Engineer: The target is a MATH domain-containing protein from Araneidae.

Target sequence: MAAKQKWNVLIKEEEIKNGHNVSFLFPAHDLVAVQSRPFMVNYDIYCGSLPTSWALTLIYKHKGEPYEFSLSFTLTRTDRRNDFLNVYAIALLSCLDANNRLVRFTQDICEKRMAVGDVVQGYVEESSSLVSVLKVSLLVQFCHDTKDFDPDASLSSHVWKEVRCLKM

Starting minibinder: MKLSDDEERMRFKILFIAMNYDSDVEEDEDEEFEVKLPDGSVMDVKVRVEDGNYIFRIKYEGRRYEVIKDERGRLTIRRLN

The predicted pose of the binder on its target:
Amino acid sequence: MAAKQKWNVLIKEEEIKNGHNVSFLFPAHDLVAVQSRPFMVNYDIYCGSLPTSWALTLIYKHKGEPYEFSLSFTLTRTDRRNDFLNVYAIALLSCLDANNRLVRFTQDICEKRMAVGDVVQGYVEESSSLVSVLKVSLLVQFCHDTKDFDPDASLSSHVWKEVRCLKM
Amino acid sequence: MKLSDDEERMRFKILFIAMNYDSDVEEDEDEEFEVKLPDGSVMDVKVRVEDGNYIFRIKYEGRRYEVIKDERGRLTIRRLN
């Protein structure tokens, strides 16, 4: 009889003037527990103009020395709405400590104009015992009209969701 | 004010970084980090907290920006040069 694992991924979504910002927060402890196996989260961005769907896959590998690990992620656009509409996607990967402070410099603004089925990938290596949270931030633009961007505009909308994922 | 597409895209990336910065920095401490862009160039970011506001100072290829994130998460950006 196989034991099931439950995953708590905190997902934060903010609607902004020209898109949506989504953050996925993964407790490092939970990723260590699945060592080298894909951990996948599906998320649908609610947008009145152009709803998009995303699959985020993480692979965490412990490297032989204590506190050394690698993390790879794959972000795929998976919605089936109108194959000809692209969105602009920016992704940022951060490693945080228990006090929610950056542990290391990230290399990782990855960006791409993405049609349905397109993939963006990122990779990081870290060797700090302080890492407690892995955060993937995703900004999706062009689901709203971006031509009216105001560089002095404030961004001020939050939607918080907690998502539990079962992995095989 | 009308910005070039390049300047508009850059400000948007800077706002994205500030929006996703959610760290418990103490009032009398600075935090610094670098962000590598897809073309391999590097953006330098300094953060401090003043009166409950996060103040970001960004340097990138001779350009300097300030972002203020207030207690409600509202962001404003201005170019310093």
């Amino acid at each position: 009889m196989a034991a099931k694992q439950k995953w708590n991924v905190l997902i934060k979504e903010e609607e902004i003037k020209n898109g949506h910002n989504v953050s996925f927060l993964f407790p490092a402890h939970d990723l260590v527990a699945v060592q080298s196996r894909p951990f996948m989260v599906n998320y649908d961005i609610y947008c009145g103009s152009l709803p998009t769907s995303w699959a985020l896959t993480l692979i965490y590998k412990h490297k032989g020395e204590p506190y050394e690990f690698s993390l790879s992620f794959t972000l795929t656009r998976t919605d089936r709405r109108n194959d000809f509409l692209n969105v602009y996607a920016i992704a940022l990967l951060s490693c945080l400590d228990a006090n929610n402070r950056l542990v290391r410099f990230t290399q990782d603004i990855c960006e791409k104009r993405m049609a349905v089925g397109d993939v963006v990938q990122g990779y990081v290596e870290e060797s700090s015992s302080l890492v407690s949270v892995l955060k993937v931030s995703l900004l999706v633009q062009f689901c709203h009209d971006t031509k009216d961007f105001d560089p002095d505009a404030s961004l001020s909308s939050h939607v918080w969701k907690e998502v539990r994922c079962l992995k095989m | 004010m009308k910005l070039s597409d390049d300047e508009e895209r850059m400000r948007f990336k800077i706002l994205f970084i500030a929006m996703n910065y959610d760290s418990d920095v103490e009032e009398d401490e600075d935090e610094e980090f670098e962000v590598k862009l897809p073309d391999g160039s590097v953006m330098d970011v300094k953060v401090r907290v003043e009166d409950g506001n996060y103040i970001f100072r960004i340097k990138y290829e001779g350009r300097r920006y300030e972002v203020i994130k207030d207690e409600r998460g509202r962001l404003t950006i201005r170019r310093l040069n």

Analyst: All structures and binding changes here are computed predictions, not observations.

Engineer: The first trial changes binder Phe12 to Thr and Pro38 to Arg. Phe12 rests against target Ile16, Ile90, Leu139, Gln141 and Phe149, and Pro38 against Ile109 and Glu111. These substitutions would impair recognition. True?

Analyst: Not true; predicted recognition improves greatly, making this the working design. Thr12 only grazes the target, while Arg38 hydrogen-bonds to target Glu111's backbone. Shedding bulk may let the binder resettle, as its pose shifts, but neither substitution is isolated.

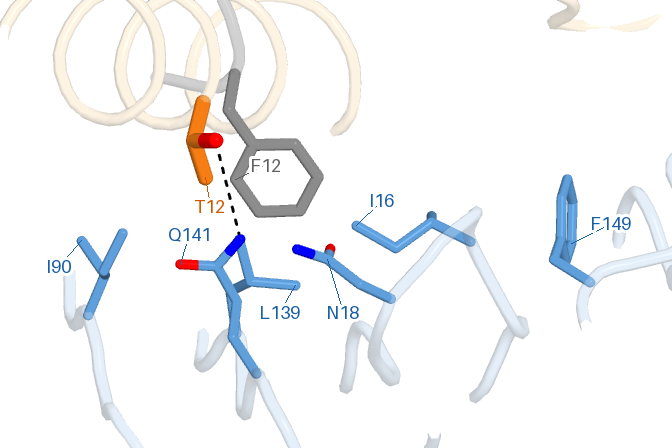
Binder Phe12 to Thr near target Ile90, Leu139 and Gln141, with the old side chain gray, the new orange and target residues blue. Only one of the repeated predictions is pictured each time, with dashes for its possible hydrogen bonds; the discussion ignores those that don't recur across predictions.

Engineer: I'm tempted to drop Glu31 to Leu with Lys36 to Arg. Glu31 salt-bridges target Arg101, and Lys36 pairs backbones with Gln107 and Ile109. Would I miss a better binder?

Analyst: Yes, predicted binding improves, so both join the working design. Leu31 gives up its bridge, but Arg36 keeps the pairing and gains one to target Asp108, which may compensate.

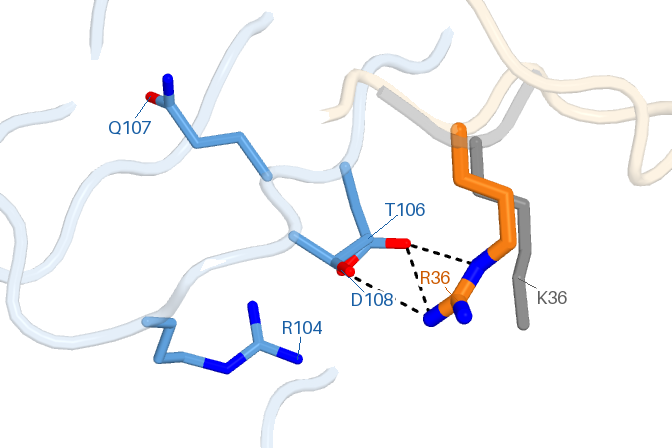
Binder Lys36 to Arg near target Thr106 and Asp108.

Engineer: Is Ile17 to Tyr with Leu75 to Tyr worse than the working design? Ile17 touches target Ile109; Leu75 has no lasting contact.

Analyst: Yes, far worse in the prediction. Tyr17 meets target Leu92 instead, perhaps fitting poorly, while Tyr75 stays off the target.

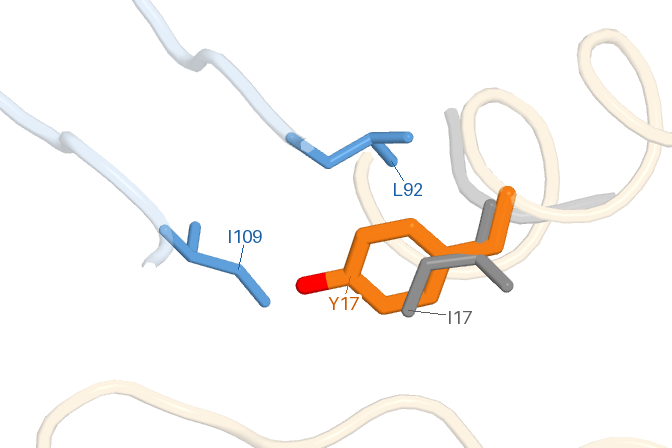
Binder Ile17 to Tyr near target Leu92 and Ile109.

Engineer: Do Met19 to Val and Arg38 to Lys make a weaker or stronger partner? Met19 touches target Ile16 and Asn21; Arg38 touches Cys110.

Analyst: Neither, by prediction, so the working design stands. Val19 retains Asn21 and Lys38 brushes Ile109 and Glu111, suggesting the lost contacts matter little.

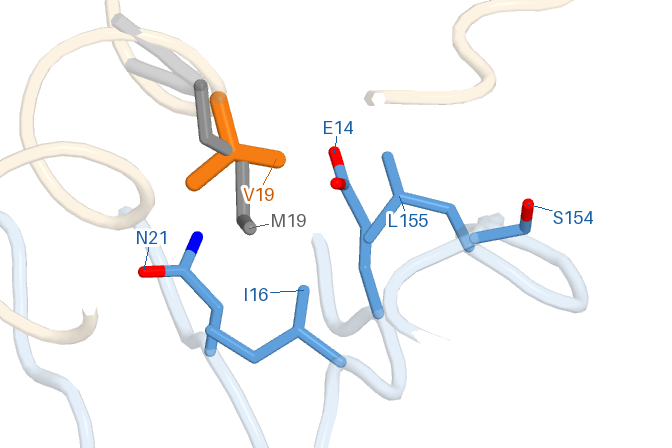
Binder Met19 to Val near target Ile16 and Asn21.

Engineer: Is the interaction reinforced by Ile17 to His with Glu29 to Arg? Ile17 touches target Ile109, and Glu29 salt-bridges Arg101.

Analyst: No, it is predicted to be badly undermined. His17 hydrogen-bonds to target Thr106 and Asp108 in a shifted pose, while Arg29 loses the bridge. Losing both a hydrophobic contact and a charge pair probably outweighs the new bonds.

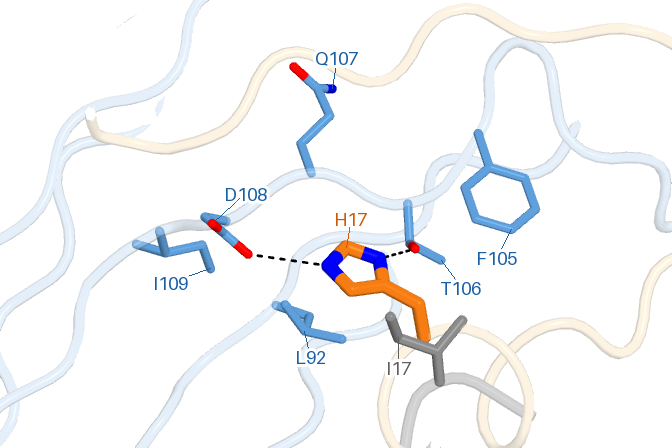
Binder Ile17 to His near target Thr106, Asp108 and Ile109.

Engineer: Arg9 touches target Tyr88 near Arg113; Asp22 salt-bridges Lys135 and bonds through its backbone to Asn100. Arg9 to Glu with Asp22 to Ala would impair recognition. True?

Analyst: True, predicted recognition declines. Glu9 loses contact and Ala22 keeps only the backbone bond, so the missing bridge may contribute.

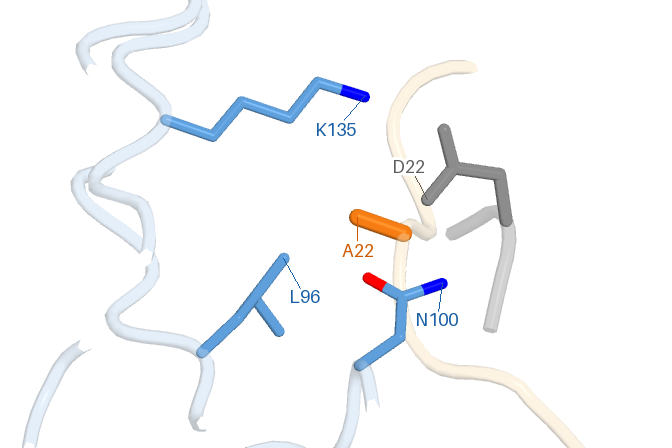
Binder Asp22 to Ala near target Asn100 and Lys135.

Engineer: Would dropping Asp24 to Glu with Arg36 to Lys mean missing a better binder? Asp24's backbone bonds to target Arg101; Arg36 pairs backbones with the target and bridges to Asp108.

Analyst: No, predicted binding is about the same, so neither is kept. The backbone bonds survive, and the lost bridge seems dispensable here.

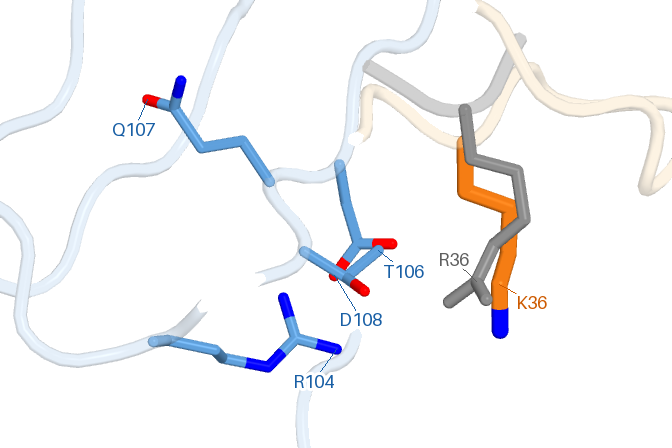
Binder Arg36 to Lys near target Thr106 and Asp108.

Engineer: Is Thr12 to Ala with Gly73 to Ser worse? Thr12 grazes target Ile90, Leu139 and Gln141; Gly73 makes no lasting contact.

Analyst: No, the predictions are comparable, and the working design stays. Ala12 still grazes Ile90 and Gln141, and Ser73 adds no contact. Being small may suffice at position 12.

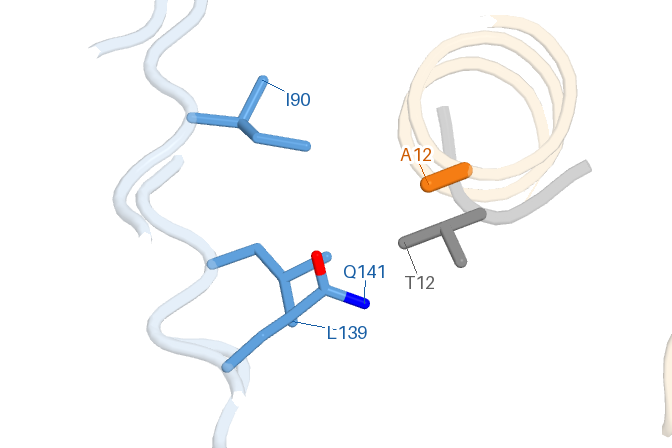
Binder Thr12 to Ala near target Ile90, Leu139 and Gln141.

Engineer: Val35 touches target Ile109, and Arg38 touches Cys110. Do Val35 to Ser and Arg38 to Tyr make a weaker or stronger partner?

Analyst: Stronger, by prediction, and both enter the working design. Ser35 hydrogen-bonds to target Thr106. Tyr38 lies along Asp108 through Glu111, its backbone bonding to Asp108. The binder's strand now pairs with Thr106 and Asp108, plausibly a snugger alignment.

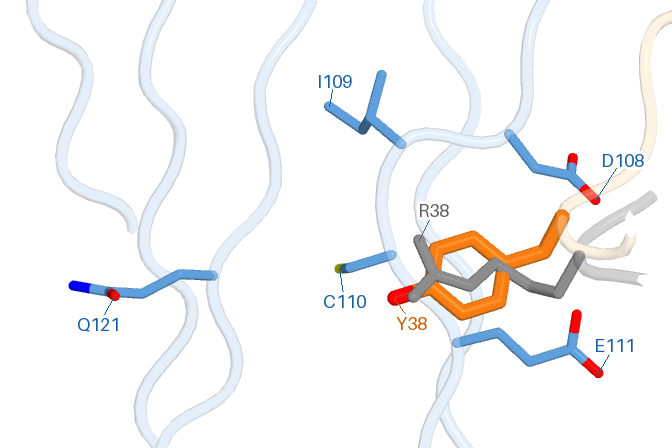
Binder Arg38 to Tyr near target Asp108 through Glu111.

Engineer: Is binding reinforced by Asn20 to Phe with Ser35 to Phe? Asn20 hydrogen-bonds to target Asn21, Ser23, Ser137 and, through a backbone bond, Lys135; Ser35 bonds to Thr106.

Analyst: No, predicted binding is severely undermined, and no reliable bound arrangement emerges. Phenyl rings cannot replace those side-chain hydrogen bonds and may crowd both sites.

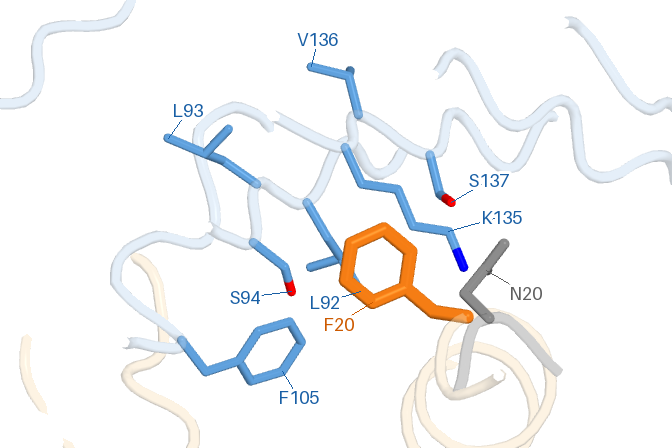
Binder Asn20 to Phe near target Leu92, Lys135 and Ser137.

Engineer: Binder Ser23 bonds to target Asn100's backbone and touches Arg101; Arg36 lies against Phe105 and Gln107. Ser23 to Val with Arg36 to Ile would impair recognition. True?

Analyst: True, predicted recognition falls. Ile36 preserves the packing and backbone pairing, but Val23 touches Asn100 without bonding, so the missing hydroxyl is a plausible cause.

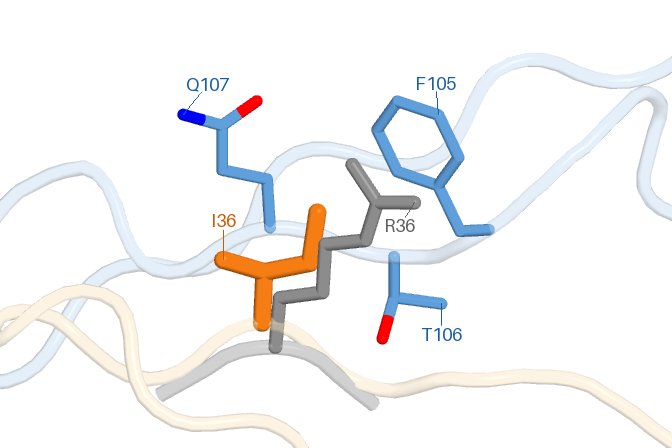
Binder Arg36 to Ile near target Phe105, Thr106 and Gln107.

Engineer: I'm tempted to drop Asp22 to Gln with Glu29 to Asp. The originals salt-bridge target Lys135 and Arg101, respectively. Would I miss a better binder?

Analyst: No, drop them; predicted binding declines sharply. Gln22 touches target Leu96 and hydrogen-bonds to Lys135 but lacks charge, while Asp29 seems too short to reach Arg101.

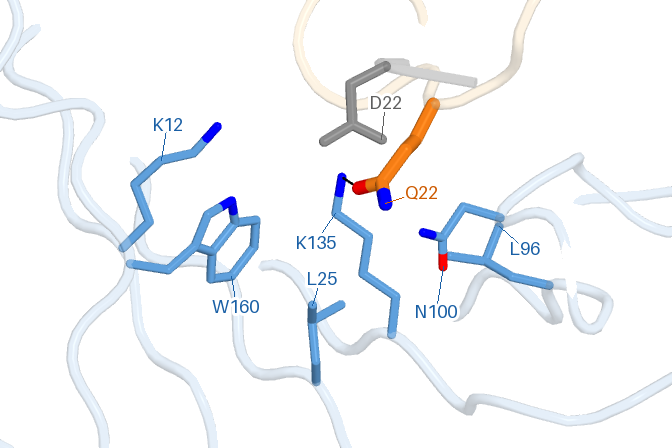
Binder Asp22 to Gln near target Leu96 and Lys135.

Engineer: Is Lys13 to Asn with Glu34 to Leu worse? Lys13 touches target Ile90 and salt-bridges Asp108 and Glu111; Glu34 pairs backbones with Thr106.

Analyst: Yes, far worse by prediction, with no dependable placement on the target. Leucine could still pair backbones, so I suspect the loss of lysine's charge.

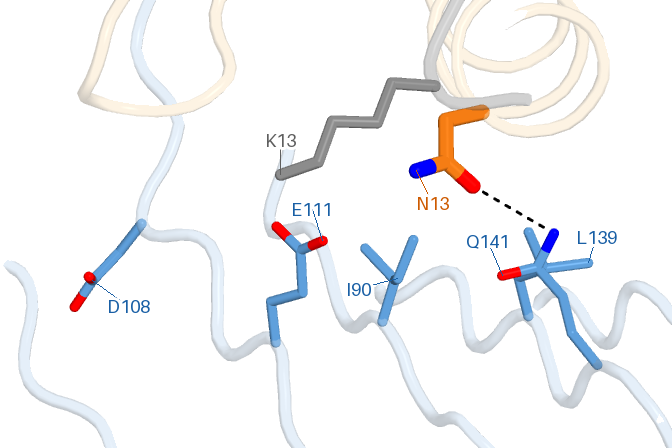
Binder Lys13 to Asn near target Ile90, Asp108 and Glu111.

Engineer: Do Lys13 to Ile and Arg74 to Leu make a weaker or stronger partner? Lys13 bridges to target Asp108 and Glu111, and Arg74 to Asp152.

Analyst: Weaker, the prediction says. Ile13 merely brushes the target and Leu74 loses contact. These acidic sites probably want positive partners.

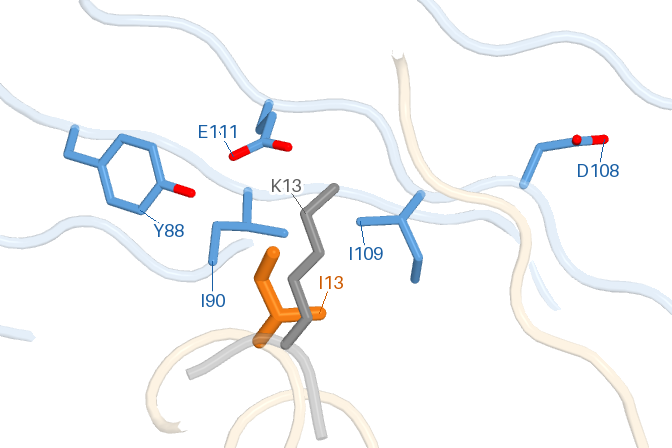
Binder Lys13 to Ile near target Ile90, Asp108 and Glu111.

Engineer: Is binding reinforced by Asn20 to Gln with Glu26 to Leu? Asn20 holds its hydrogen-bond network; Glu26 has no lasting target contact.

Analyst: No, it is predicted to weaken greatly. Leu26 stays off the target. Gln20 touches target Leu92 and bonds only to Ser137 as the pose shifts, suggesting the network needs asparagine's shorter reach.

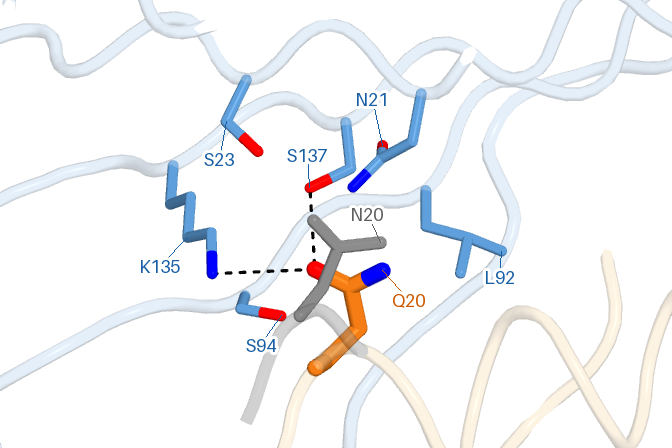
Binder Asn20 to Gln near target Asn21, Ser23, Leu92 and Ser137.

Engineer: Leu31 grazes target Arg101, and Arg36 lies against Phe105 and Gln107. Reverting Leu31 to Glu and Arg36 to Lys would impair recognition. True?

Analyst: True, predicted recognition worsens. Yet Glu31 regains its Arg101 bridge and Lys36 keeps the packing and pairing, so the contacts don't explain it.

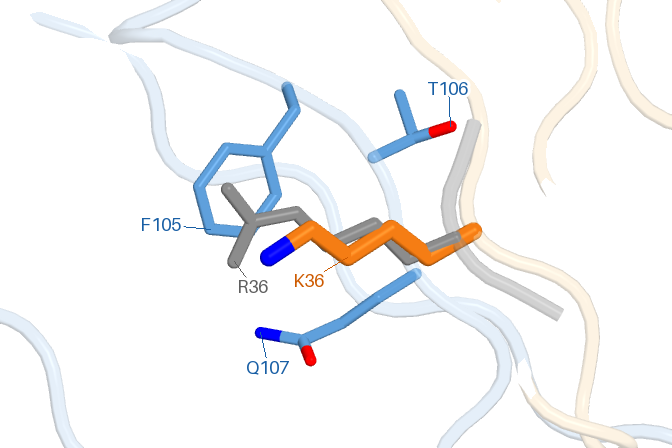
Binder Arg36 to Lys near target Phe105, Thr106 and Gln107.

Engineer: Would dropping Thr12 to Arg with Ser35 to Val mean missing a better binder? Thr12 touches target Gln141; Ser35 bonds to Thr106.

Analyst: No, predicted binding falls steeply. Arg12 reaches target Tyr88, Ile90 and Phe149, while Val35 touches Thr106 without bonding. Renewed bulk, the lost hydroxyl or both could be responsible.

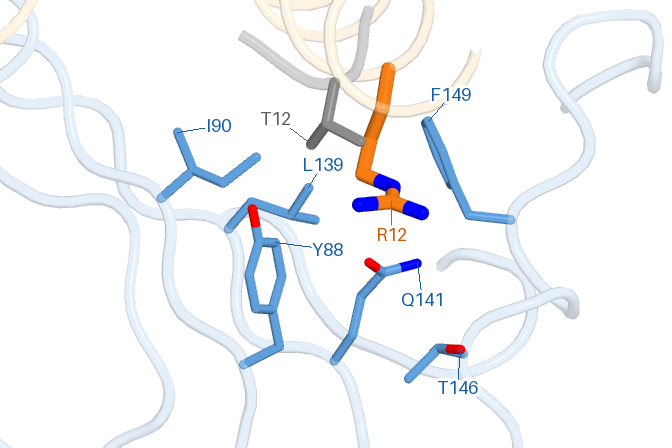
Binder Thr12 to Arg near target Tyr88, Ile90 and Phe149.

Engineer: Is Leu37 to Thr with Arg74 to Glu worse? Leu37 grazes target Asp108, and Arg74 salt-bridges Asp152.

Analyst: Yes, far worse in the prediction. Thr37 still grazes Asp108, but Glu74 loses contact, perhaps repelled by Asp152, and binder Tyr38 loses some packing.

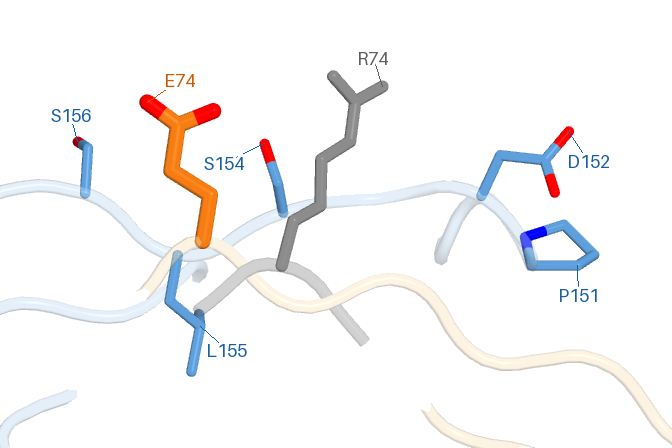
Binder Arg74 to Glu near target Pro151 and Asp152.

Engineer: Which design is best overall?

Analyst: The working design carrying Thr12, Leu31, Ser35, Arg36 and Tyr38, predicted to bind far better than the start.

Final sequence: MKLSDDEERMRTKILFIAMNYDSDVEEDEDLEFESRLYDGSVMDVKVRVEDGNYIFRIKYEGRRYEVIKDERGRLTIRRLN

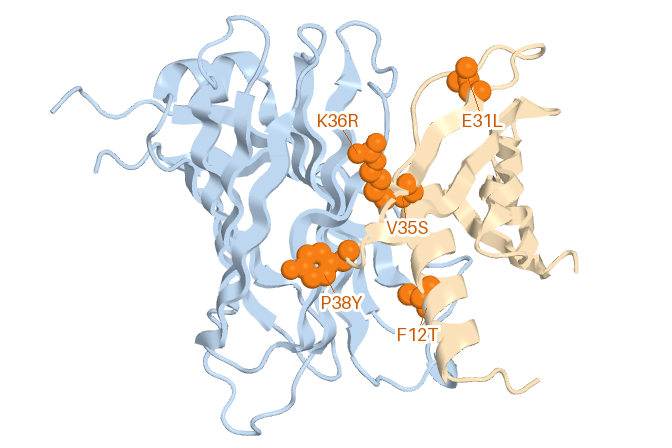
The final complex, target pale blue and binder pale orange, with side chains that differ from the start as orange spheres.

Engineer: What does this target want from a binder?

Analyst: Substitutions came in pairs, so individual roles are inferred. On the binder's helix, the predictions favor a small residue at 12, isoleucine at 17 and asparagine at 20, bonding to target Asn21, Ser23 and Ser137. Binder Phe16, never varied, covers target Ile90, Leu92 and Leu139.

They also favor a strand paired with target Thr106 and Asp108, carrying a hydroxyl at 35 and an aromatic ring at 38, with another hydroxyl at 23 for target Asn100. Charges should be complementary: binder Lys13 with target Asp108 and Glu111, Asp22 with Lys135, Glu29 with Arg101, and Arg74 with Asp152.

The predictions argue against bulk at 12, rings at 17, longer side chains at 20, hydrophobic replacements for those hydroxyls, and neutralizing, shortening or reversing those charged residues.